Client: The target is a DUF306 domain-containing protein from Mangrovimonas.

Target sequence: MRSIYTILFILSIFITGCNASKKENTMSYESHESEMKNTNSLEGTWEANYIMGGPKDFSDIYPHGAPKITFDLEKETTAGQTGCNNFSGPIKIDGNSIQFNEAMAVTRKMCPDMTGEKLFLDTLKKINKFSISEEGHTLNLIIGDIAAMKLHKL

Starting minibinder: DDDDDYYLPILERDDDDSATVRIIEPDGREVVVEFMVNISDMQVERGDDYVIVYVEYEGTDRWFEVRVYRVGDDYDVDLVL

Co-folded model of the target and the binder:
């Protein structure tokens, strides 16, 4: 009695060409629209690089460094530099609304050119809104519908 | 209150929207702080290298501590709520 078991390909089964194992878990949900935490993203120190009404070369009126604003949201205060003097004051924040025009204290040393400080402070006291763009790296300070000052995160 | 006569702070009002405080240091330097609103009352406390200005803003019942201190050749201000 012949029984030739031609068992030749029993082990070729490992062609697991099962391609369907893609985990299409597309973390699109959380990374899709990382909901803005404008208030929390505001925390920290920012340096101005644009003010409406300023010169084409922004550094021309800030020979010793551009203005800086630090926000301390726990204390509801701001502090920084005007390009000449130092300042500190309370802030009011409600959603995208922000106000600097109360109770701000500013040192008053004389610099050779006070143009930058005047422009900065005059602009700052008119700000009524903010937005944060470029994935948290740009702060826009807004008067009405116009971005009047832009700052980058330090 | 004899130290008040030595280093008298001078409150100066420009309008309803600002006030200036001048503080004369023992070495004759003038520390000038401008408030973006009027102040209704003020008290000054002096230390070796700092001045604390307690201010009440006009139209409020709130007092603020404003610390004025040296940073190198300059002065800094820090408002405490």
């Amino acid at each position: 009695m012949r029984s030739i078991y031609t068992i030749l390909f029993i082990l070729s089964i490992f062609i697991t060409g099962c391609n369907a194992s893609k985990k299409e878990n597309t973390m699109s949900y959380e990374s899709h629209e990382s909901e803005m935490k404008n208030t929390n993203s505001l925390e920290g120190t920012w340096e101005a690089n644009y003010i409406m009404g300023g010169p084409k070369d922004f550094s021309d009126i800030y020979p010793h460094g551009a203005p800086k604003i630090t926000f301390d949201l726990e204390k509801e205060t701001t502090a920084g530099q005007t390009g000449c003097n130092n300042f500190s004051g309370p802030i009011k924040i409600d959603g995208n609304s922000i106000q600097f025009n109360e109770a701000m204290a500013v040192t008053r040393k004389m610099c050779p050119d006070m143009t930058g400080e005047k422009l900065f402070l005059d602009t700052l006291k008119k700000i009524n809104k903010f937005s944060i763009s470029e994935e948290g790296h740009t702060l826009n300070l807004i008067i009405g519908d116009i971005a009047a000052m832009k700052l980058h995160k330090l | 209150d004899d130290d008040d006569d030595y280093y008298l702070p001078i409150l100066e009002r420009d309008d309803d929207d600002s006030a200036t405080v001048r503080i004369i240091e023992p070495d004759g330097r003038e520390v000038v702080v401008e408030f973006m609103v009027n102040i209704s009352d003020m008290q000054v406390e002096r230390g070796d290298d700092y001045v604390i200005v307690y201010v009440e803003y006009e139209g409020t019942d709130r007092w603020f501590e404003v610390r004025v201190y040296r940073v190198g050749d300059d002065y800094d201000v820090d408002l405490v709520l």

Consultant: All the structures and binding effects here come from computation rather than measurement.

Client: What does Glu34Gln + Asp78Glu do to the binder?

Consultant: It is predicted to boost binding. Binder position 34 trades a salt bridge with the target's Arg108 for a hydrogen bond, still lying against that arginine and pairing with the backbone of target Val106. Binder Glu78 only grazes the target. Neither edit can be credited alone, but both enter the current lead.

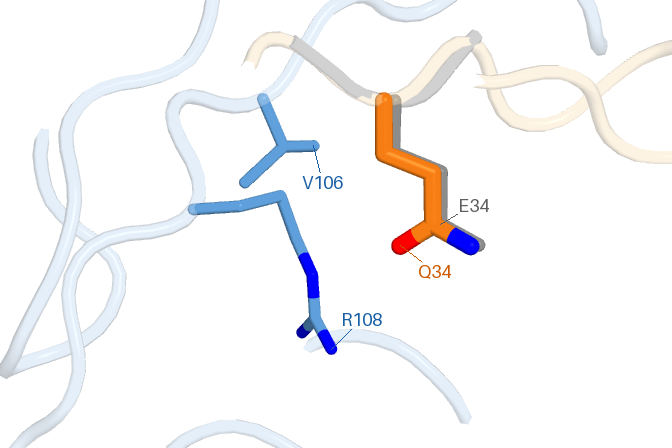
Glu34Gln beside target Val106 and Arg108, with the old side chain gray, the new one orange and target residues blue. The close-ups each come from a single predicted structure, whose polar contacts are dashed; the text follows the consensus of the predictions, so the two can differ.

Client: How about Tyr75Gly + Leu81Met?

Consultant: The modelled interface deteriorates sharply, leaving no reliable binding arrangement. In the current lead, binder Tyr75 makes a backbone hydrogen bond to target Asn86, while Leu81 rests on target Glu76, Thr77 and Pro90. Flexible glycine may loosen the strand, or methionine may fit poorly. Both are dropped.

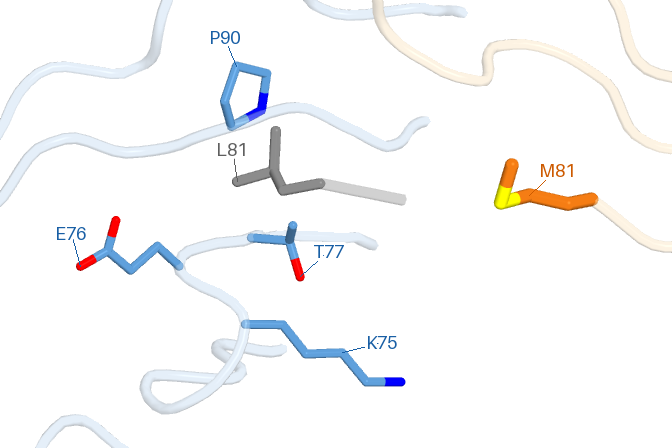
Leu81Met overlaid on the earlier pose, near target Lys75, Glu76, Thr77 and Pro90.

Client: And Val77Ser?

Consultant: This is expected to be a much weaker binder, with no dependable pose. The binder's Val77 sits in a strand against target Phe87 and Thr107. Small, polar serine probably cannot replace that hydrophobic packing, so valine stays.

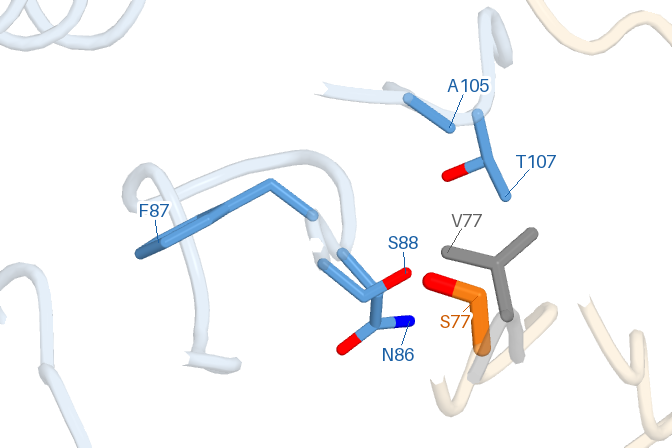
Val77Ser with target Asn86, Phe87, Ser88, Ala105 and Thr107.

Client: What happens with Val32Gln + Val77Ser?

Consultant: The pair is predicted to diminish binding. Binder Gln32 keeps the backbone bond to target Arg108 but loses valine's packing there. Ser77 merely brushes target Asn86 and Thr107, and binder Asp74, Asp76 and Leu81 lose packing too. The contacts don't explain why this fares less badly than serine alone. The current lead stands.

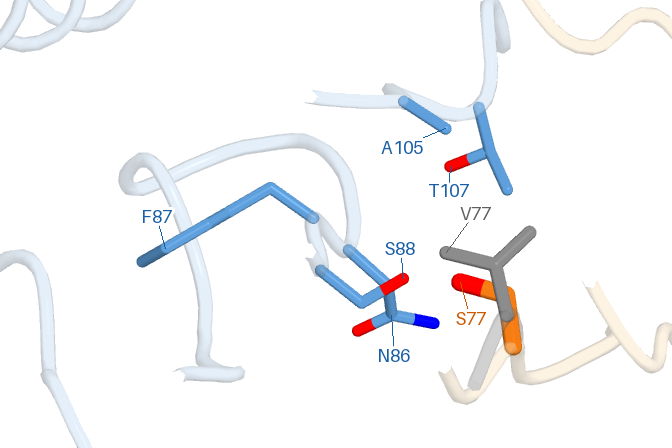
Val77Ser in the double variant, beside target Asn86, Phe87, Ser88, Ala105 and Thr107.

Client: What about Val32Pro + Leu79Tyr?

Consultant: The modelled interface deteriorates. Binder Pro32 retains valine's contacts with target Arg108. Tyr79 keeps leucine's hold on target Ser88, Gly89 and Pro90, also reaching Ala105 and hydrogen bonding to the Ala103 backbone. Those contacts don't account for the loss, though proline may strain its strand. Neither edit is kept.

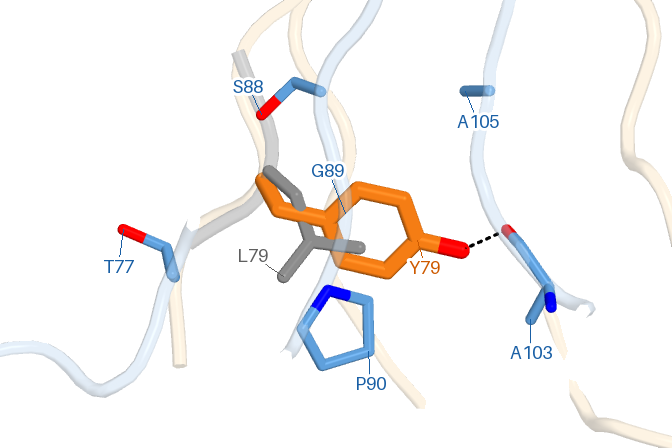
Leu79Tyr among target Thr77, Ser88, Gly89, Pro90, Ala103 and Ala105.

Client: How does Gln34Ile + Tyr57Leu fare?

Consultant: It is expected to be a weaker binder, and its placement is uncertain. Isoleucine cannot make the side-chain hydrogen bond from binder Gln34 to target Arg108. Leucine lacks the ring and hydroxyl with which binder Tyr57 meets target Ala103. Either could matter, and both are set aside.

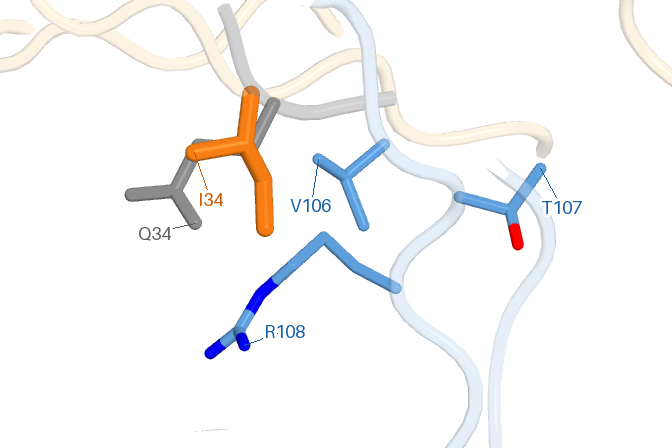
Gln34Ile superimposed on the earlier pose, by target Val106, Thr107 and Arg108.

Client: What comes of Val37Arg + Leu79Tyr?

Consultant: This step is predicted to boost binding. In a binder loop, Arg37 just skims target Glu102, where valine packed on Glu102 and Ala103. Binder Tyr79 extends beyond leucine's footprint to target Ala103, Met104 and Ala105, hydrogen bonding to the Ala103 backbone. That reach plausibly outweighs losing its own backbone bond to target Ser88 and Leu81's contact with target Glu76, though arginine may contribute. Both edits join the current lead.

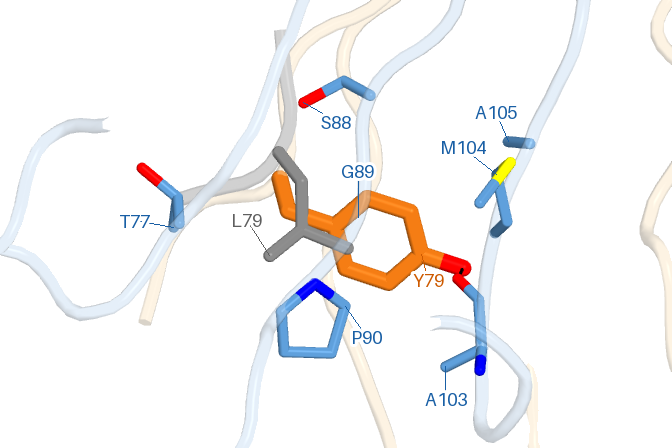
Leu79Tyr with target Thr77, Ser88, Gly89, Pro90, Ala103, Met104 and Ala105.

Client: And Arg37Thr + Asp74Gly?

Consultant: A much weaker binder is expected, without a trustworthy pose. Binder Arg37 has little contact to lose, whereas Asp74 forms a salt bridge with target Lys109. Removing that charge and making the strand more flexible is the likelier cause, but this step cannot separate the edits. Neither is retained.

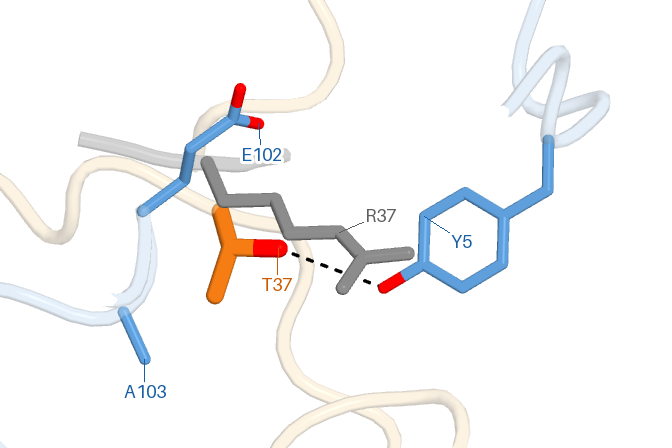
Arg37Thr near target Tyr5, Glu102 and Ala103.

Client: What does Tyr57Phe + Asp76Asn bring?

Consultant: The modelled interface improves. Binder Phe57 still leans on target Ala103, so tyrosine's hydrogen bond there appears dispensable. Asn76 only lightly touches target Asn86 and Thr107, where aspartate packed on Asn86, and binder Tyr79 slips off target Met104. The contacts offer no clear reason for the gain. Both edits carry forward.

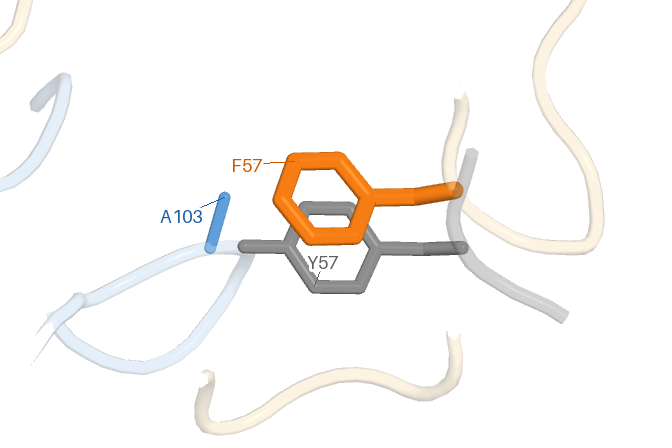
Tyr57Phe next to target Ala103.

Client: What about Val32Pro by itself?

Consultant: It is predicted to diminish binding greatly, and no convincing pose emerges. Binder Val32 both packs on target Arg108 and pairs with its backbone. Proline restricts the backbone and lacks an amide hydrogen, so it may distort this strand, although the earlier proline variant kept those contacts. Valine remains.

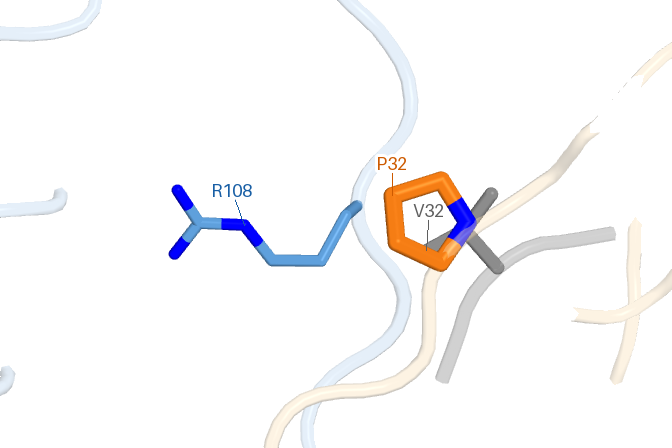
Val32Pro beside target Arg108.

Client: And Val32His + Phe64Met?

Consultant: The modelled interface deteriorates badly, with no secure placement. Histidine puts a polar ring where binder Val32 meets target Arg108. Binder Phe64 hardly reaches target Pro90, so replacing it might matter more to the binder's own fold. The cause is unresolved, and the current lead is unchanged.

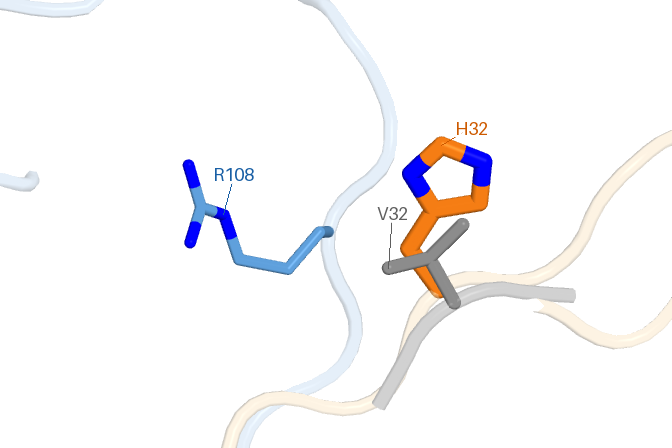
Val32His alongside target Arg108.

Client: How does Tyr75Thr + Tyr79Trp turn out?

Consultant: It is expected to be a far weaker binder. Binder Thr75 keeps the backbone bond to target Asn86 and adds packing on Thr107. Trp79 spreads widely and hydrogen bonds to target Ser88, but loses tyrosine's bond to Ala103. Binder Val77 gains a backbone bond to target Ser88 while leaving Phe87. The bulkier ring may displace the strand, though threonine could share the blame. Both are discarded.

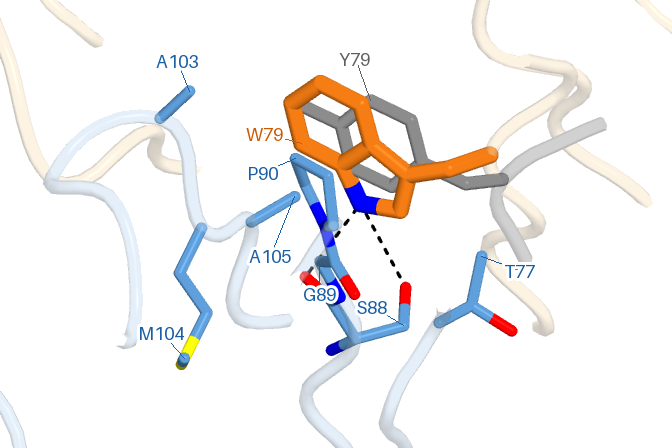
Tyr79Trp amid target Thr77, Ser88, Gly89, Pro90, Ala103, Met104 and Ala105.

Client: What follows from Val32Met + Tyr79Asp?

Consultant: Binding is predicted to diminish steeply, with the pose left in doubt. Aspartate puts a short, charged group where binder Tyr79 covers the uncharged patch around target Gly89 and Pro90. Methionine removes the compact branching of binder Val32 beside target Arg108. Either could hurt, and neither is adopted.

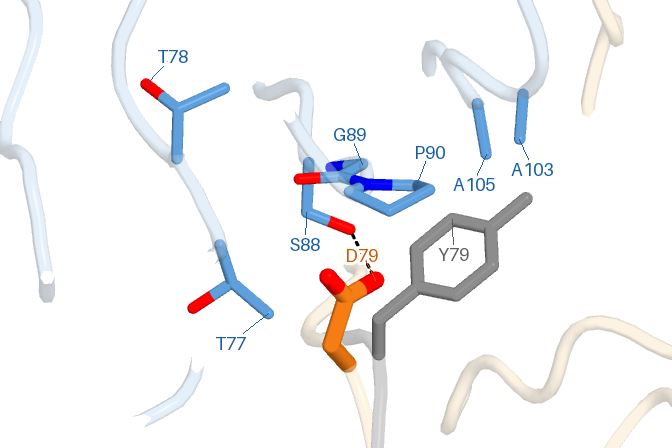
Tyr79Asp facing target Thr77, Thr78, Ser88, Gly89, Pro90, Ala103 and Ala105.

Client: What does Asp74Tyr do?

Consultant: The modelled interface deteriorates. The binder loses its salt bridge to target Lys109, and tyrosine finds no lasting contact instead. Although binder Val77 gains packing on target Thr107, the charge pair seems worth more. Aspartate stays.

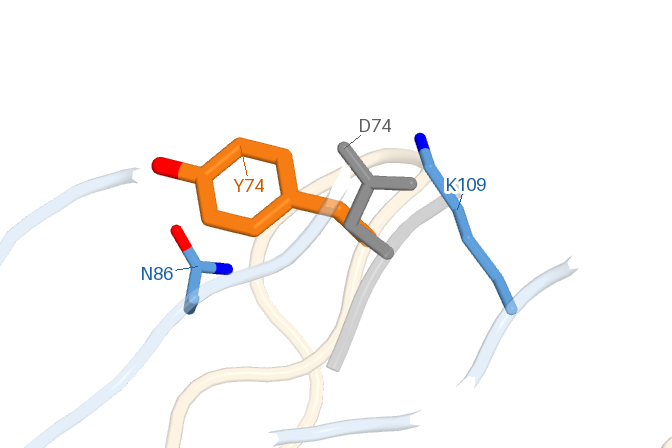
Asp74Tyr near target Asn86 and Lys109.

Client: And Tyr79Leu?

Consultant: This reversal is expected to give a weaker binder. Leucine holds on to target Ser88, Gly89 and Pro90 but loses both the packing and the hydrogen bond at Ala103. Nearby contacts shift, with binder Phe64 now meeting that alanine, apparently without compensating. This isolates tyrosine's advantage, probably its reach and hydroxyl, and the current lead keeps it.

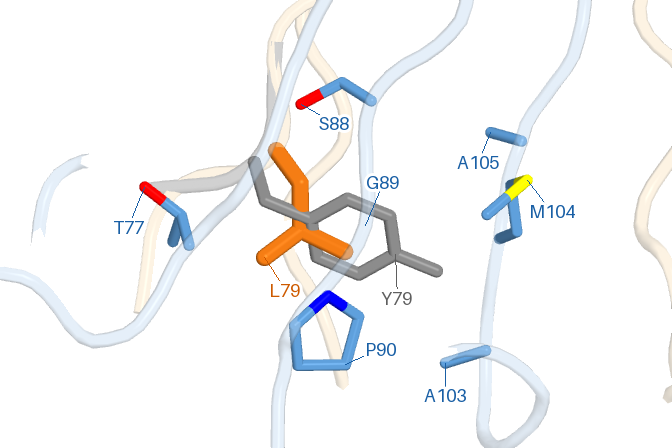
Tyr79Leu beside target Thr77, Ser88, Gly89, Pro90, Ala103, Met104 and Ala105.

Client: How about Val32Ile + Phe35Tyr?

Consultant: A large drop in binding is predicted, and the binder has no well-defined pose. Binder Val32 and Phe35 share a strand, resting on target Arg108 and Ala105 respectively. An extra carbon or hydroxyl may crowd a close fit, but which matters is unclear. Neither goes forward.

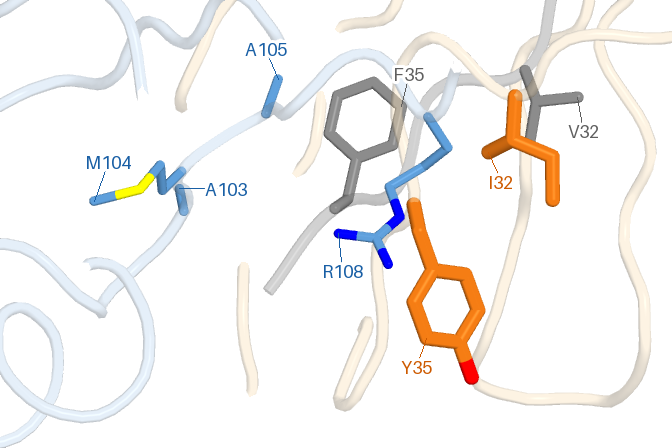
Val32Ile + Phe35Tyr laid over the earlier pose, with target Ala103, Met104, Ala105 and Arg108.

Client: What is the effect of Val51Phe?

Consultant: The modelled interface improves. Neither side chain at this binder strand position makes sustained contact with the target. Yet binder Val33 now packs on target Ala105, and Gln34 regains its hydrogen bond to target Arg108. The larger ring may act indirectly, adjusting the binder's internal packing. The edit is kept.

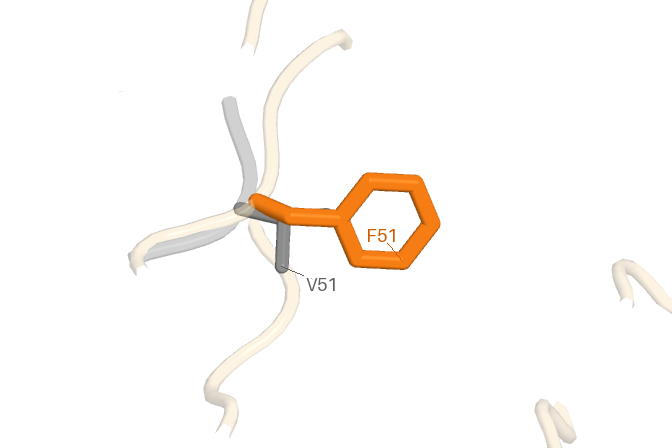
Val51Phe, with no target residue near enough to be drawn.

Client: Which design comes out best overall?

Consultant: The current lead, carrying Glu34Gln + Val37Arg + Val51Phe + Tyr57Phe + Asp76Asn + Asp78Glu + Leu79Tyr. It is expected to be a much stronger binder than the starting design, and its interface is modelled with confidence.

Final sequence: DDDDDYYLPILERDDDDSATVRIIEPDGREVVVQFMRNISDMQVERGDDYFIVYVEFEGTDRWFEVRVYRVGDDYNVEYVL

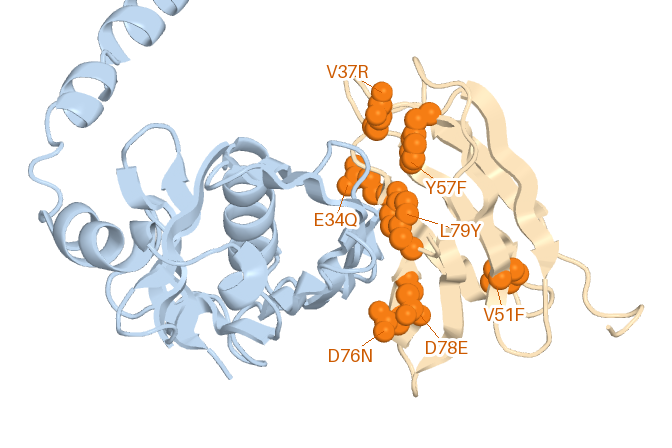
The whole final complex, with the target pale blue, the binder pale orange and side chains that differ from the start as orange spheres.

Client: So what does this target want from a binder?

Consultant: The predictions favor two binder segments held by backbone hydrogen bonds. In one, Val32, Gln34 and Met36 pair with target Arg108, Val106 and Met104. In the other, Tyr75 and Tyr79 bond to target Asn86 and Ser88.

For side chains, they favor an acid at binder position 74 opposite target Lys109, a compact hydrophobe at 77 against target Phe87 and Thr107, and tyrosine at 79, reaching from target Pro90 to Ala103. Valine looks safest at 32, with glutamine workable at 34. The best design also sets binder Phe35 on target Ala105, Phe57 on target Ala103 and Leu81 on target Pro90, though their separate contributions are untested. Phe51 seems to help from behind the interface.

They argue against proline at binder position 32, serine at 77 and losing the charge at 74. Glycine in that strand and tryptophan or aspartate at 79 also look risky, although those appear only in paired edits.